# Fitting a minibinder to a mixed polar and nonpolar site on an RNA methyltransferase

A surface that places hydrocarbon side chains beside carboxylates and exposed backbone poses a chemical problem: a binder has to cover the greasy parts without stranding polar groups away from water. The site here, on an RNA methyltransferase from Cytophagales, was such a surface. Every structure and binding effect below, however believable, was computed rather than measured.

The target, possibly a single domain of the enzyme: MLTNKQIKLINSLHSKKGRKENDLFLVEGEKSLLELLKSDFTVDFFLLNEVHVSLADQISQQSKAPIYFLDAESIQKLSTLVNNQIGLAVVQQKKFPPFIIQDRYTIVLDGIRDPGNLGTIIRICDWYGFKQLVLSEDCTEFYNPKVIISTMGSFSRIEFTYVDLPTFFKEHPEYKKIGAVLNGENIHHYQFPDKGFIILGNESNGIREEIMESLDERITIPAFGEAESLNVGISTAVIADNLKRFILS

The starting 90-residue minibinder: MGVLEELSELIKKVKDPDKKQLYRSMYYQFKGLKDGELKNREVAVRLLSQIKESAIELGSKKGIKILEKYIKRMKDPKGYEEVLKEIRKE

Predicted complex (target, then binder):
């Protein structure tokens, strides 16, 4: 049976403070749980709706972590999501050793605050093979439950670090700092350098002035209509696709 | 009397919400064996053994007795096949 201590633990993981203090986070829902099983994350335990026997079978084949069976109402009470009557896992946060940039191109986020946008960007990183993500310290938390669910499992394949961006850029002078802005070079004609950071800014304010001043180059997705801007997740996908097309050409 | 019928009666009779949930969890695992959703012997033994730990914590003598009987039989491949034949007749 789930203990009172475990219930208190799960409820504490609803907050950033509880997640940080325990070095744990929640993975919820069938898709995310199945993706978690393919990962190298350490699961402390699972909660599953007792009616989902096939899911329990799959989990037990791939994990030795305990499974606690509950009814739909009990799962929902412990969930951070509007609708989760399937299950959740309590998972150990990963710690990355000294974060060493390994790829020629890395996505860098300046002030991304919306969990849905961050989750979409993580999924795009996974889709296009960007294994590492660099975030300014004021970005939303990677292990936020809304972020995790929005990645559709991609959270399990992306390494990340939170940094002071000016300091980080000084430590990587060989990488071109390429900002995605409204008044830059048309991305369709842009000659991507050998190594770079693709920098995307806050949903409302864009890239901070301090960071703008440190950019080596600025790129723009050209508009063919009257919309004033694109969602930052969509912009990330368009830039990633153009970059990959350029490299493969 | 088959295990699914026995558990159904326990679920109807028991008033303690925690014991009722225990017997429902047991019922669904045995039903999963019958229906082919619980496909691997060693997995079935592991899941039933985890439920047995809950039965012990709750002090359910009936839950423990049922689970010990079936776990013991299912640890042997021949016993497992016999359990499947029995439960599929229910």

The binder met the target mainly through its second and third helices. Each step made one mutation in the incumbent, meaning the best design up to that point.

## Step 1: R46→F

R46→F, in binder helix 3, was predicted to weaken binding greatly. The arginine had hydrogen-bonded to the side chain and backbone of target S60, although it lay near the like charge of target K64. With phenylalanine, the binder could not be placed reliably. Losing the hydrogen bonds probably cost more than relieving the repulsion gained.

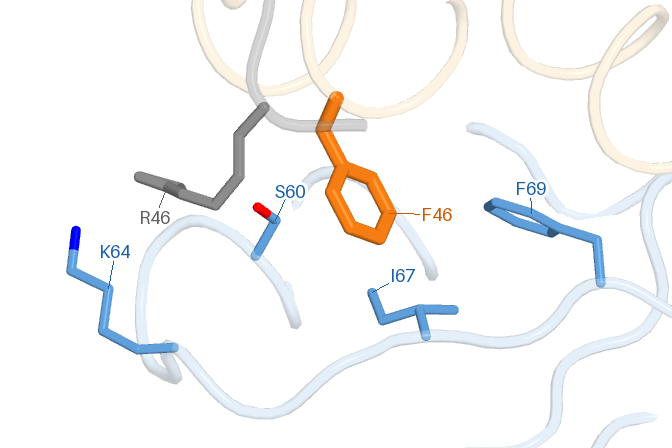
R46→F overlaid on the earlier pose, with the old side chain gray, the new one orange, and target S60, K64, I67 and F69 blue. Only one of the repeated predictions is pictured each time, with dashes for its possible hydrogen bonds; the description keeps to bonds found in a majority of the models.

## Step 2: S54→E

Farther along helix 3, S54→E was computed to be highly unfavorable. Serine had rested against target M1 and hydrogen-bonded to its backbone, whereas the mutant gave no dependable complex. Glutamate is longer and cannot donate a hydrogen bond as a hydroxyl does, which may have ruled out such a close approach.

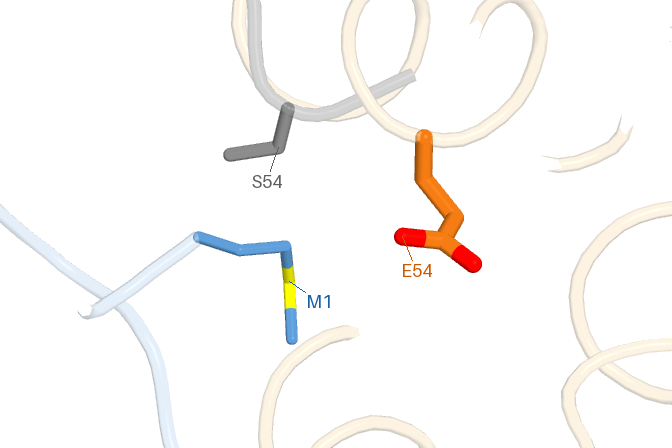
S54→E superimposed on the earlier pose beside target M1.

## Step 3: Q29→L

Q29→L, in helix 2, was predicted to strengthen binding greatly. Glutamine had lain against target F69; leucine kept that contact and also reached target V53. Elsewhere, binder D18 came against target M1. A nonpolar side chain plausibly suited the space between valine and phenylalanine better than an amide, which is costly to take out of water. This design became the incumbent.

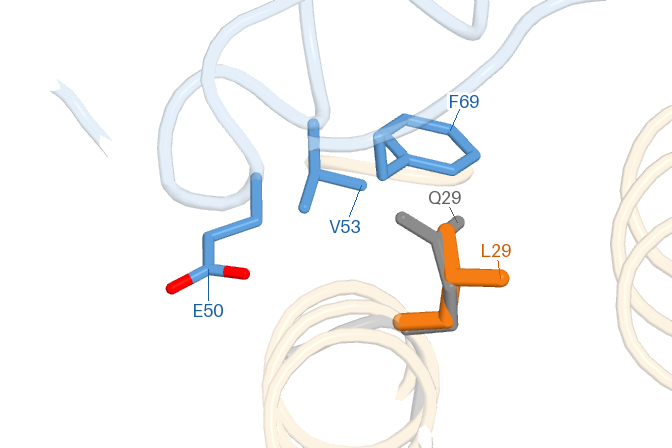
Q29→L with target E50, V53 and F69.

## Step 4: L29→V

Shortening that residue with L29→V was expected to reduce affinity sharply. Valine lost target F69 and only grazed V53. Binder Q21 and S25 picked up contacts, while D18, E37 and L38 each gave some up. Since valine is also nonpolar, the position apparently needed leucine's reach as well as its greasiness. L29 stayed.

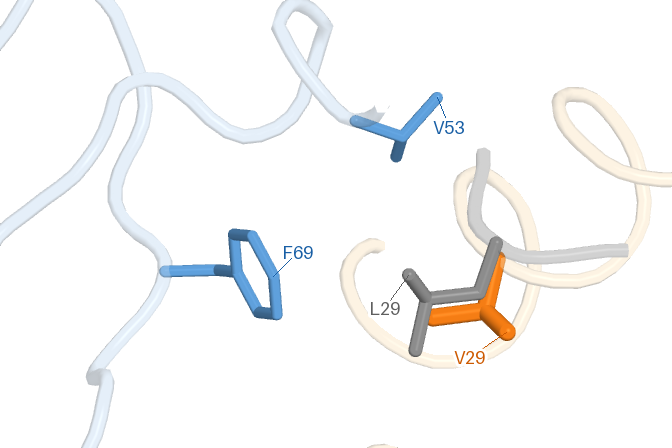
L29→V beside target V53 and F69.

## Step 5: Q21→R

With Q21→R in helix 2, the design was less likely to bind, by the model. Glutamine had leaned on target L70, but arginine merely brushed target M1, E50 and F69, and binder D18 lost its contact with M1. The added charge formed no salt bridge despite the acids nearby, though the contacts alone did not show which change mattered.

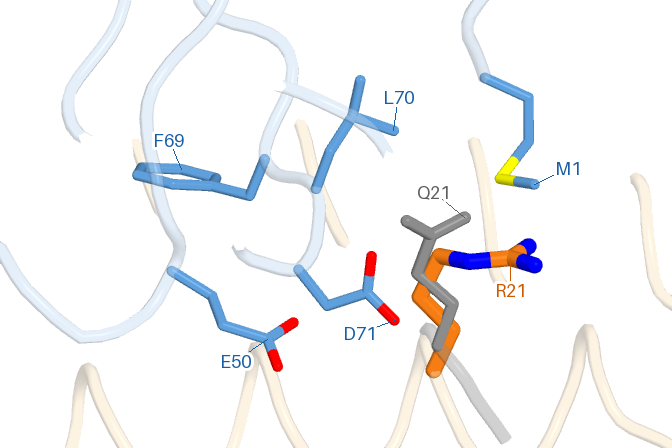
Q21→R among target M1, E50, F69, L70 and D71.

## Step 6: R24→Y

A large loss of affinity was expected from R24→Y, also in helix 2. Arginine had lain along target E50 and formed salt bridges with it and target D71. The tyrosine variant had no trustworthy docked arrangement, presumably because a neutral ring could not replace the positive charge facing these carboxylates.

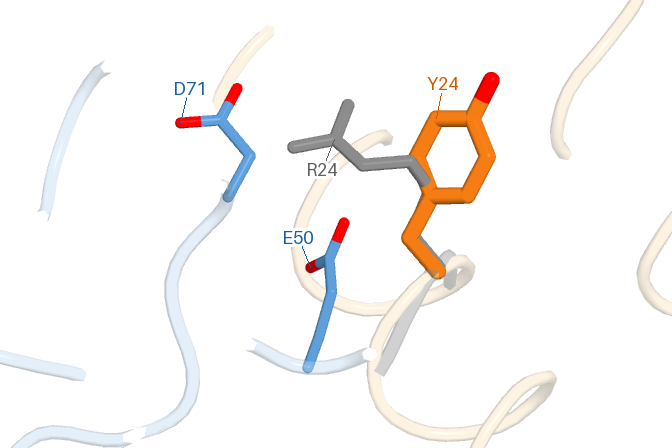
R24→Y overlaid on the earlier pose with target E50 and D71.

## Step 7: Q21→P

Q21→P left predicted binding about unchanged, and the incumbent kept its glutamine. Proline gave up target L70 and only skimmed M1 and E50, while binder D18 again parted from target M1. The same losses had accompanied Q21→R, so they were unlikely to explain that result by themselves. Arginine's bulk or charge was a more plausible cause.

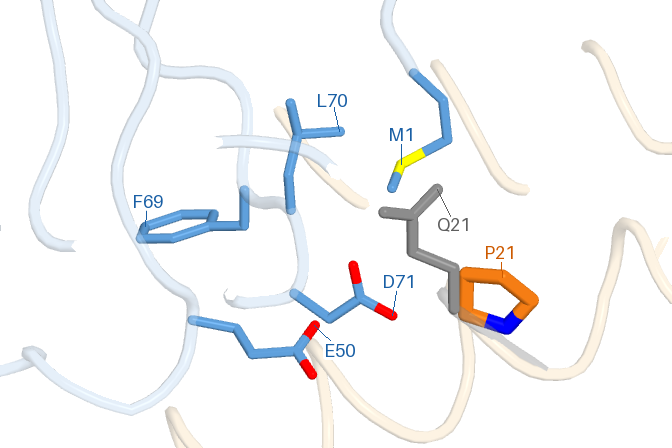
Q21→P with target M1, E50, F69, L70 and D71.

## Step 8: Y28→N

The helix 2 mutation Y28→N was computed to be unfavorable. Tyrosine had covered target loop residues E50 and V51. Asparagine stayed against E50 and hydrogen-bonded to its backbone, and binder E37 gained contact with target V53, but V51 was left behind. The new interactions seemingly fell short of replacing the ring's broad surface.

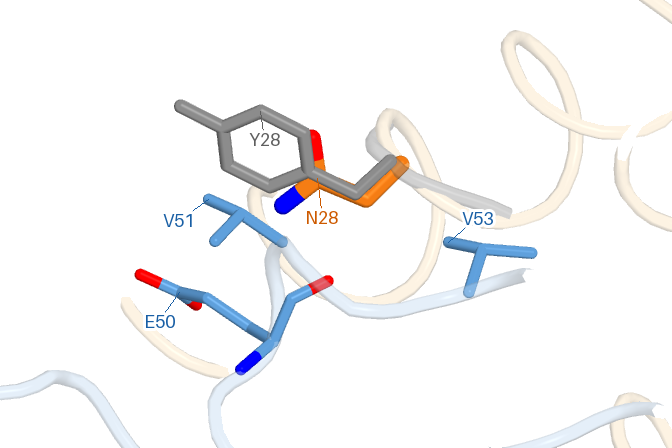
Y28→N near target E50, V51 and V53.

## Step 9: L58→I

L58→I, in helix 3, was computed to be essentially neutral. Both isomers rested against target M1, suggesting that this contact was indifferent to where the side chain branched. The mutation was not carried forward.

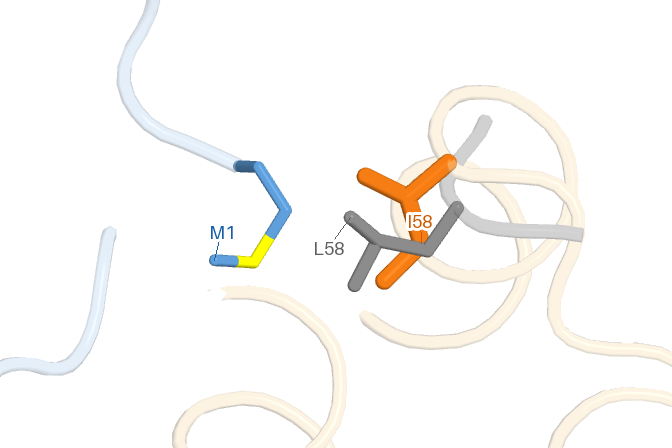
L58→I next to target M1.

## Step 10: L47→M

By the model, L47→M in helix 3 made the design much less likely to bind. In the incumbent, leucine had nestled among target A56, S60, I67 and F69; methionine retained only A56 and F69. Binder Q50 gained packing against target P66 and I67, but binder R46 lost a hydrogen bond to target S60. Leucine's branched shape may have both filled this spot and kept its neighbors aligned.

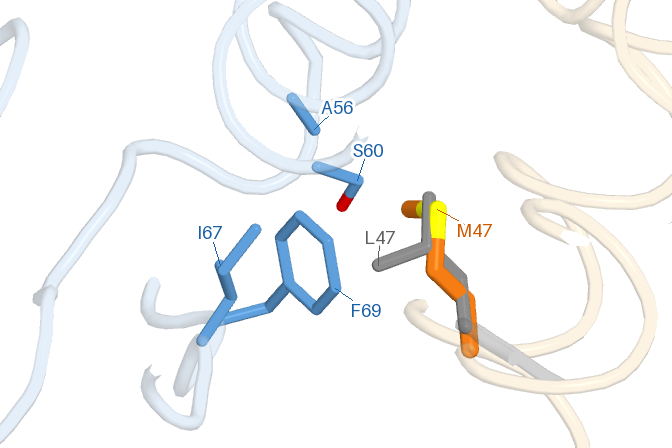
L47→M among target A56, S60, I67 and F69.

## Step 11: V43→Y

V43→Y, one helical turn earlier, was predicted to weaken binding severely. Valine had fitted against D57, S60 and Q61 on a target helix, and no convincing binding mode emerged with tyrosine. The likeliest reading was that the closely apposed helices left too little room for a ring.

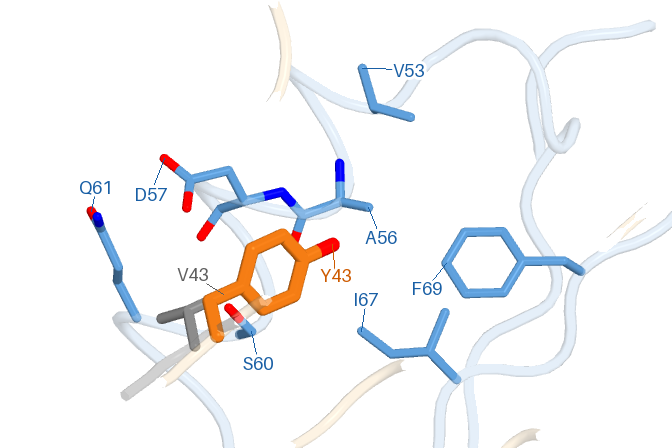
V43→Y placed on the earlier pose, with target residues including D57, S60 and Q61.

## Step 12: Q50→K

Q50→K, again in helix 3, was expected to reduce affinity substantially. Glutamine had hydrogen-bonded to the backbone of target strand residue I67. Lysine made only glancing contact with target P66, I67 and Y68, and a bond from binder R46 to target S60 also disappeared. An amide probably matched the exposed backbone in a way that a longer, charged side chain could not.

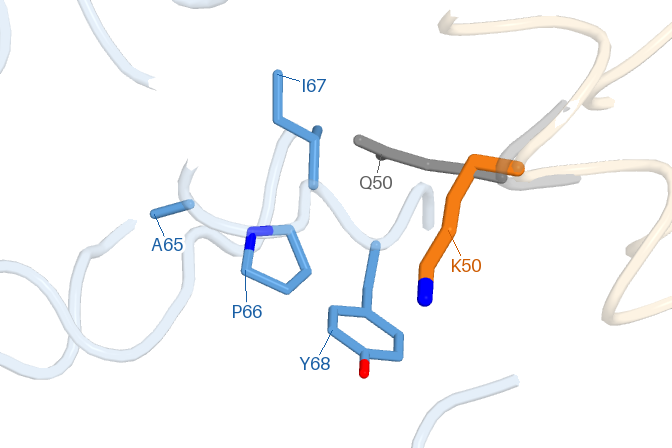
Q50→K alongside target A65, P66, I67 and Y68.

## Step 13: S25→D

Back in helix 2, S25→D was computed to be strongly unfavorable. Serine had hydrogen-bonded to target E50 in the starting design, but in the incumbent it only lightly met E50 and F69. The aspartate variant's position on the target was uncertain. Setting a carboxylate beside another acid and an aromatic ring likely brought both repulsion and a desolvation cost.

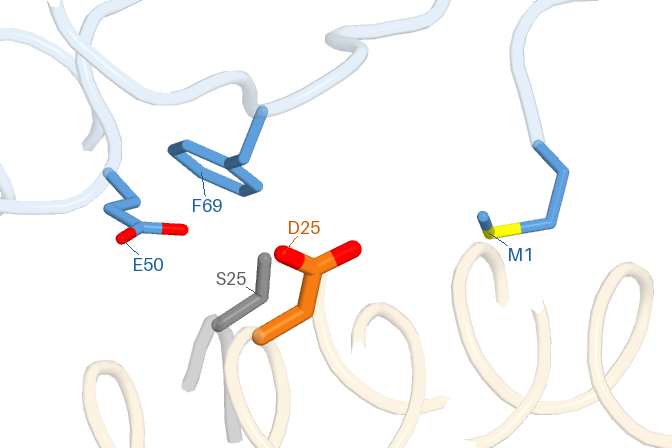
S25→D superimposed on the earlier pose with target M1, E50 and F69.

## Step 14: Y28→E

Y28→E left the design far less likely to bind, by the model. In place of tyrosine's fit over target E50 and V51, there was no well-defined complex. Like asparagine, glutamate removed the ring, but it also brought negative charge toward E50, which may explain the heavier penalty.

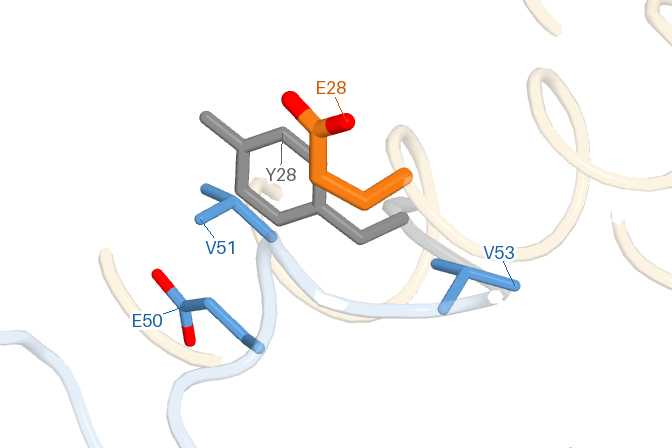
Y28→E overlaid on the earlier pose near target E50, V51 and V53.

## Step 15: S25→P

S25→P was expected to enhance affinity. Where serine had made marginal contact, proline sat against target F69, and binder Q21 gained contact with target M1. Proline often disrupts helices, but here its compact hydrocarbon ring seemed to offer the phenylalanine a better partner. The mutation joined L29 in the incumbent.

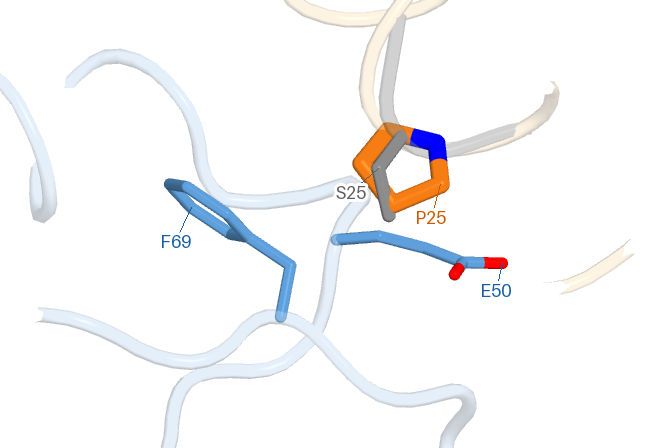
S25→P beside target E50 and F69.

## Step 16: Y28→I

Y28→I was predicted to weaken binding greatly. Tyrosine had still spanned target E50 and V51, whereas the isoleucine variant could not be positioned with any certainty. Hydrophobicity alone appeared insufficient. Taken with the asparagine and glutamate results, this pointed to a need for tyrosine's flat shape and reach.

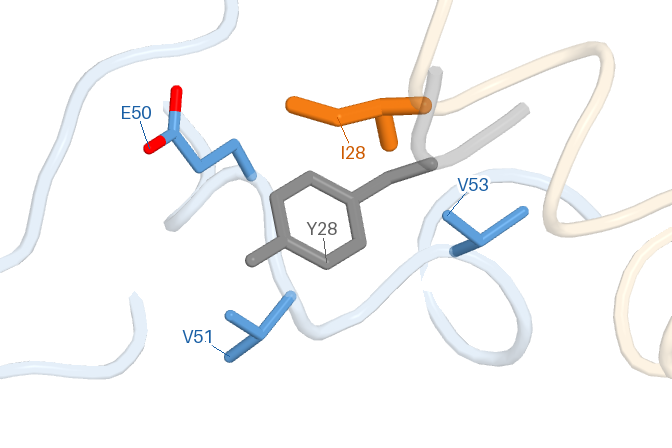
Y28→I placed on the earlier pose with target E50, V51 and V53.

## The resulting design: S25→P + Q29→L

The best design overall carried S25→P + Q29→L. It had a confidently modelled interface and was predicted to bind much more strongly than the start.

Its sequence: MGVLEELSELIKKVKDPDKKQLYRPMYYLFKGLKDGELKNREVAVRLLSQIKESAIELGSKKGIKILEKYIKRMKDPKGYEEVLKEIRKE

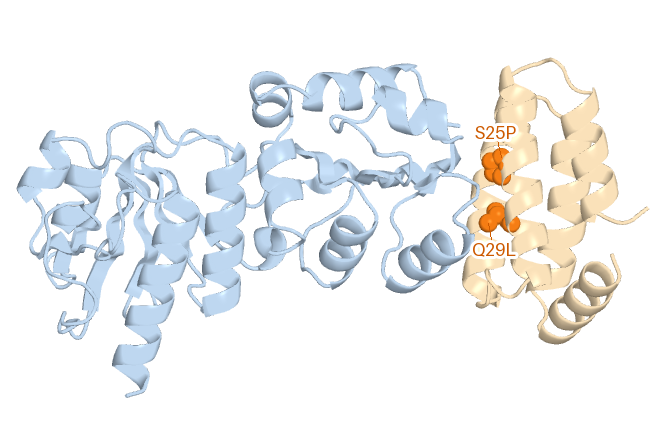
The whole final complex, with the target pale blue, the binder pale orange, and the side chains from S25→P + Q29→L as orange spheres.

## What this target wants from a binder

The predictions favored well-fitted nonpolar side chains around target F69: a compact proline at binder position 25, a leucine at 29 long enough to span target V53 and F69, and a branched leucine at 47. They also favored a broad aromatic residue at binder position 28, over target E50 and V51, and a small valine at 43 against the target helix.

Around that patch, the preferred polar partners were binder R24 for target E50 and D71, binder R46 for target S60, the binder's Q50 amide for the backbone of target I67, and its S54 hydroxyl for the backbone of target M1. Binder positions 21 and 58 allowed some latitude, accepting proline and isoleucine respectively, although arginine at 21 was disfavored.

The predictions argued against placing acids near target E50, adding bulk at binder position 43, or replacing those matched polar groups. Even the conservative-looking L29→V and L47→M carried large computed penalties, so side chains facing target F69 seemed to need the right shape as well as the right chemistry.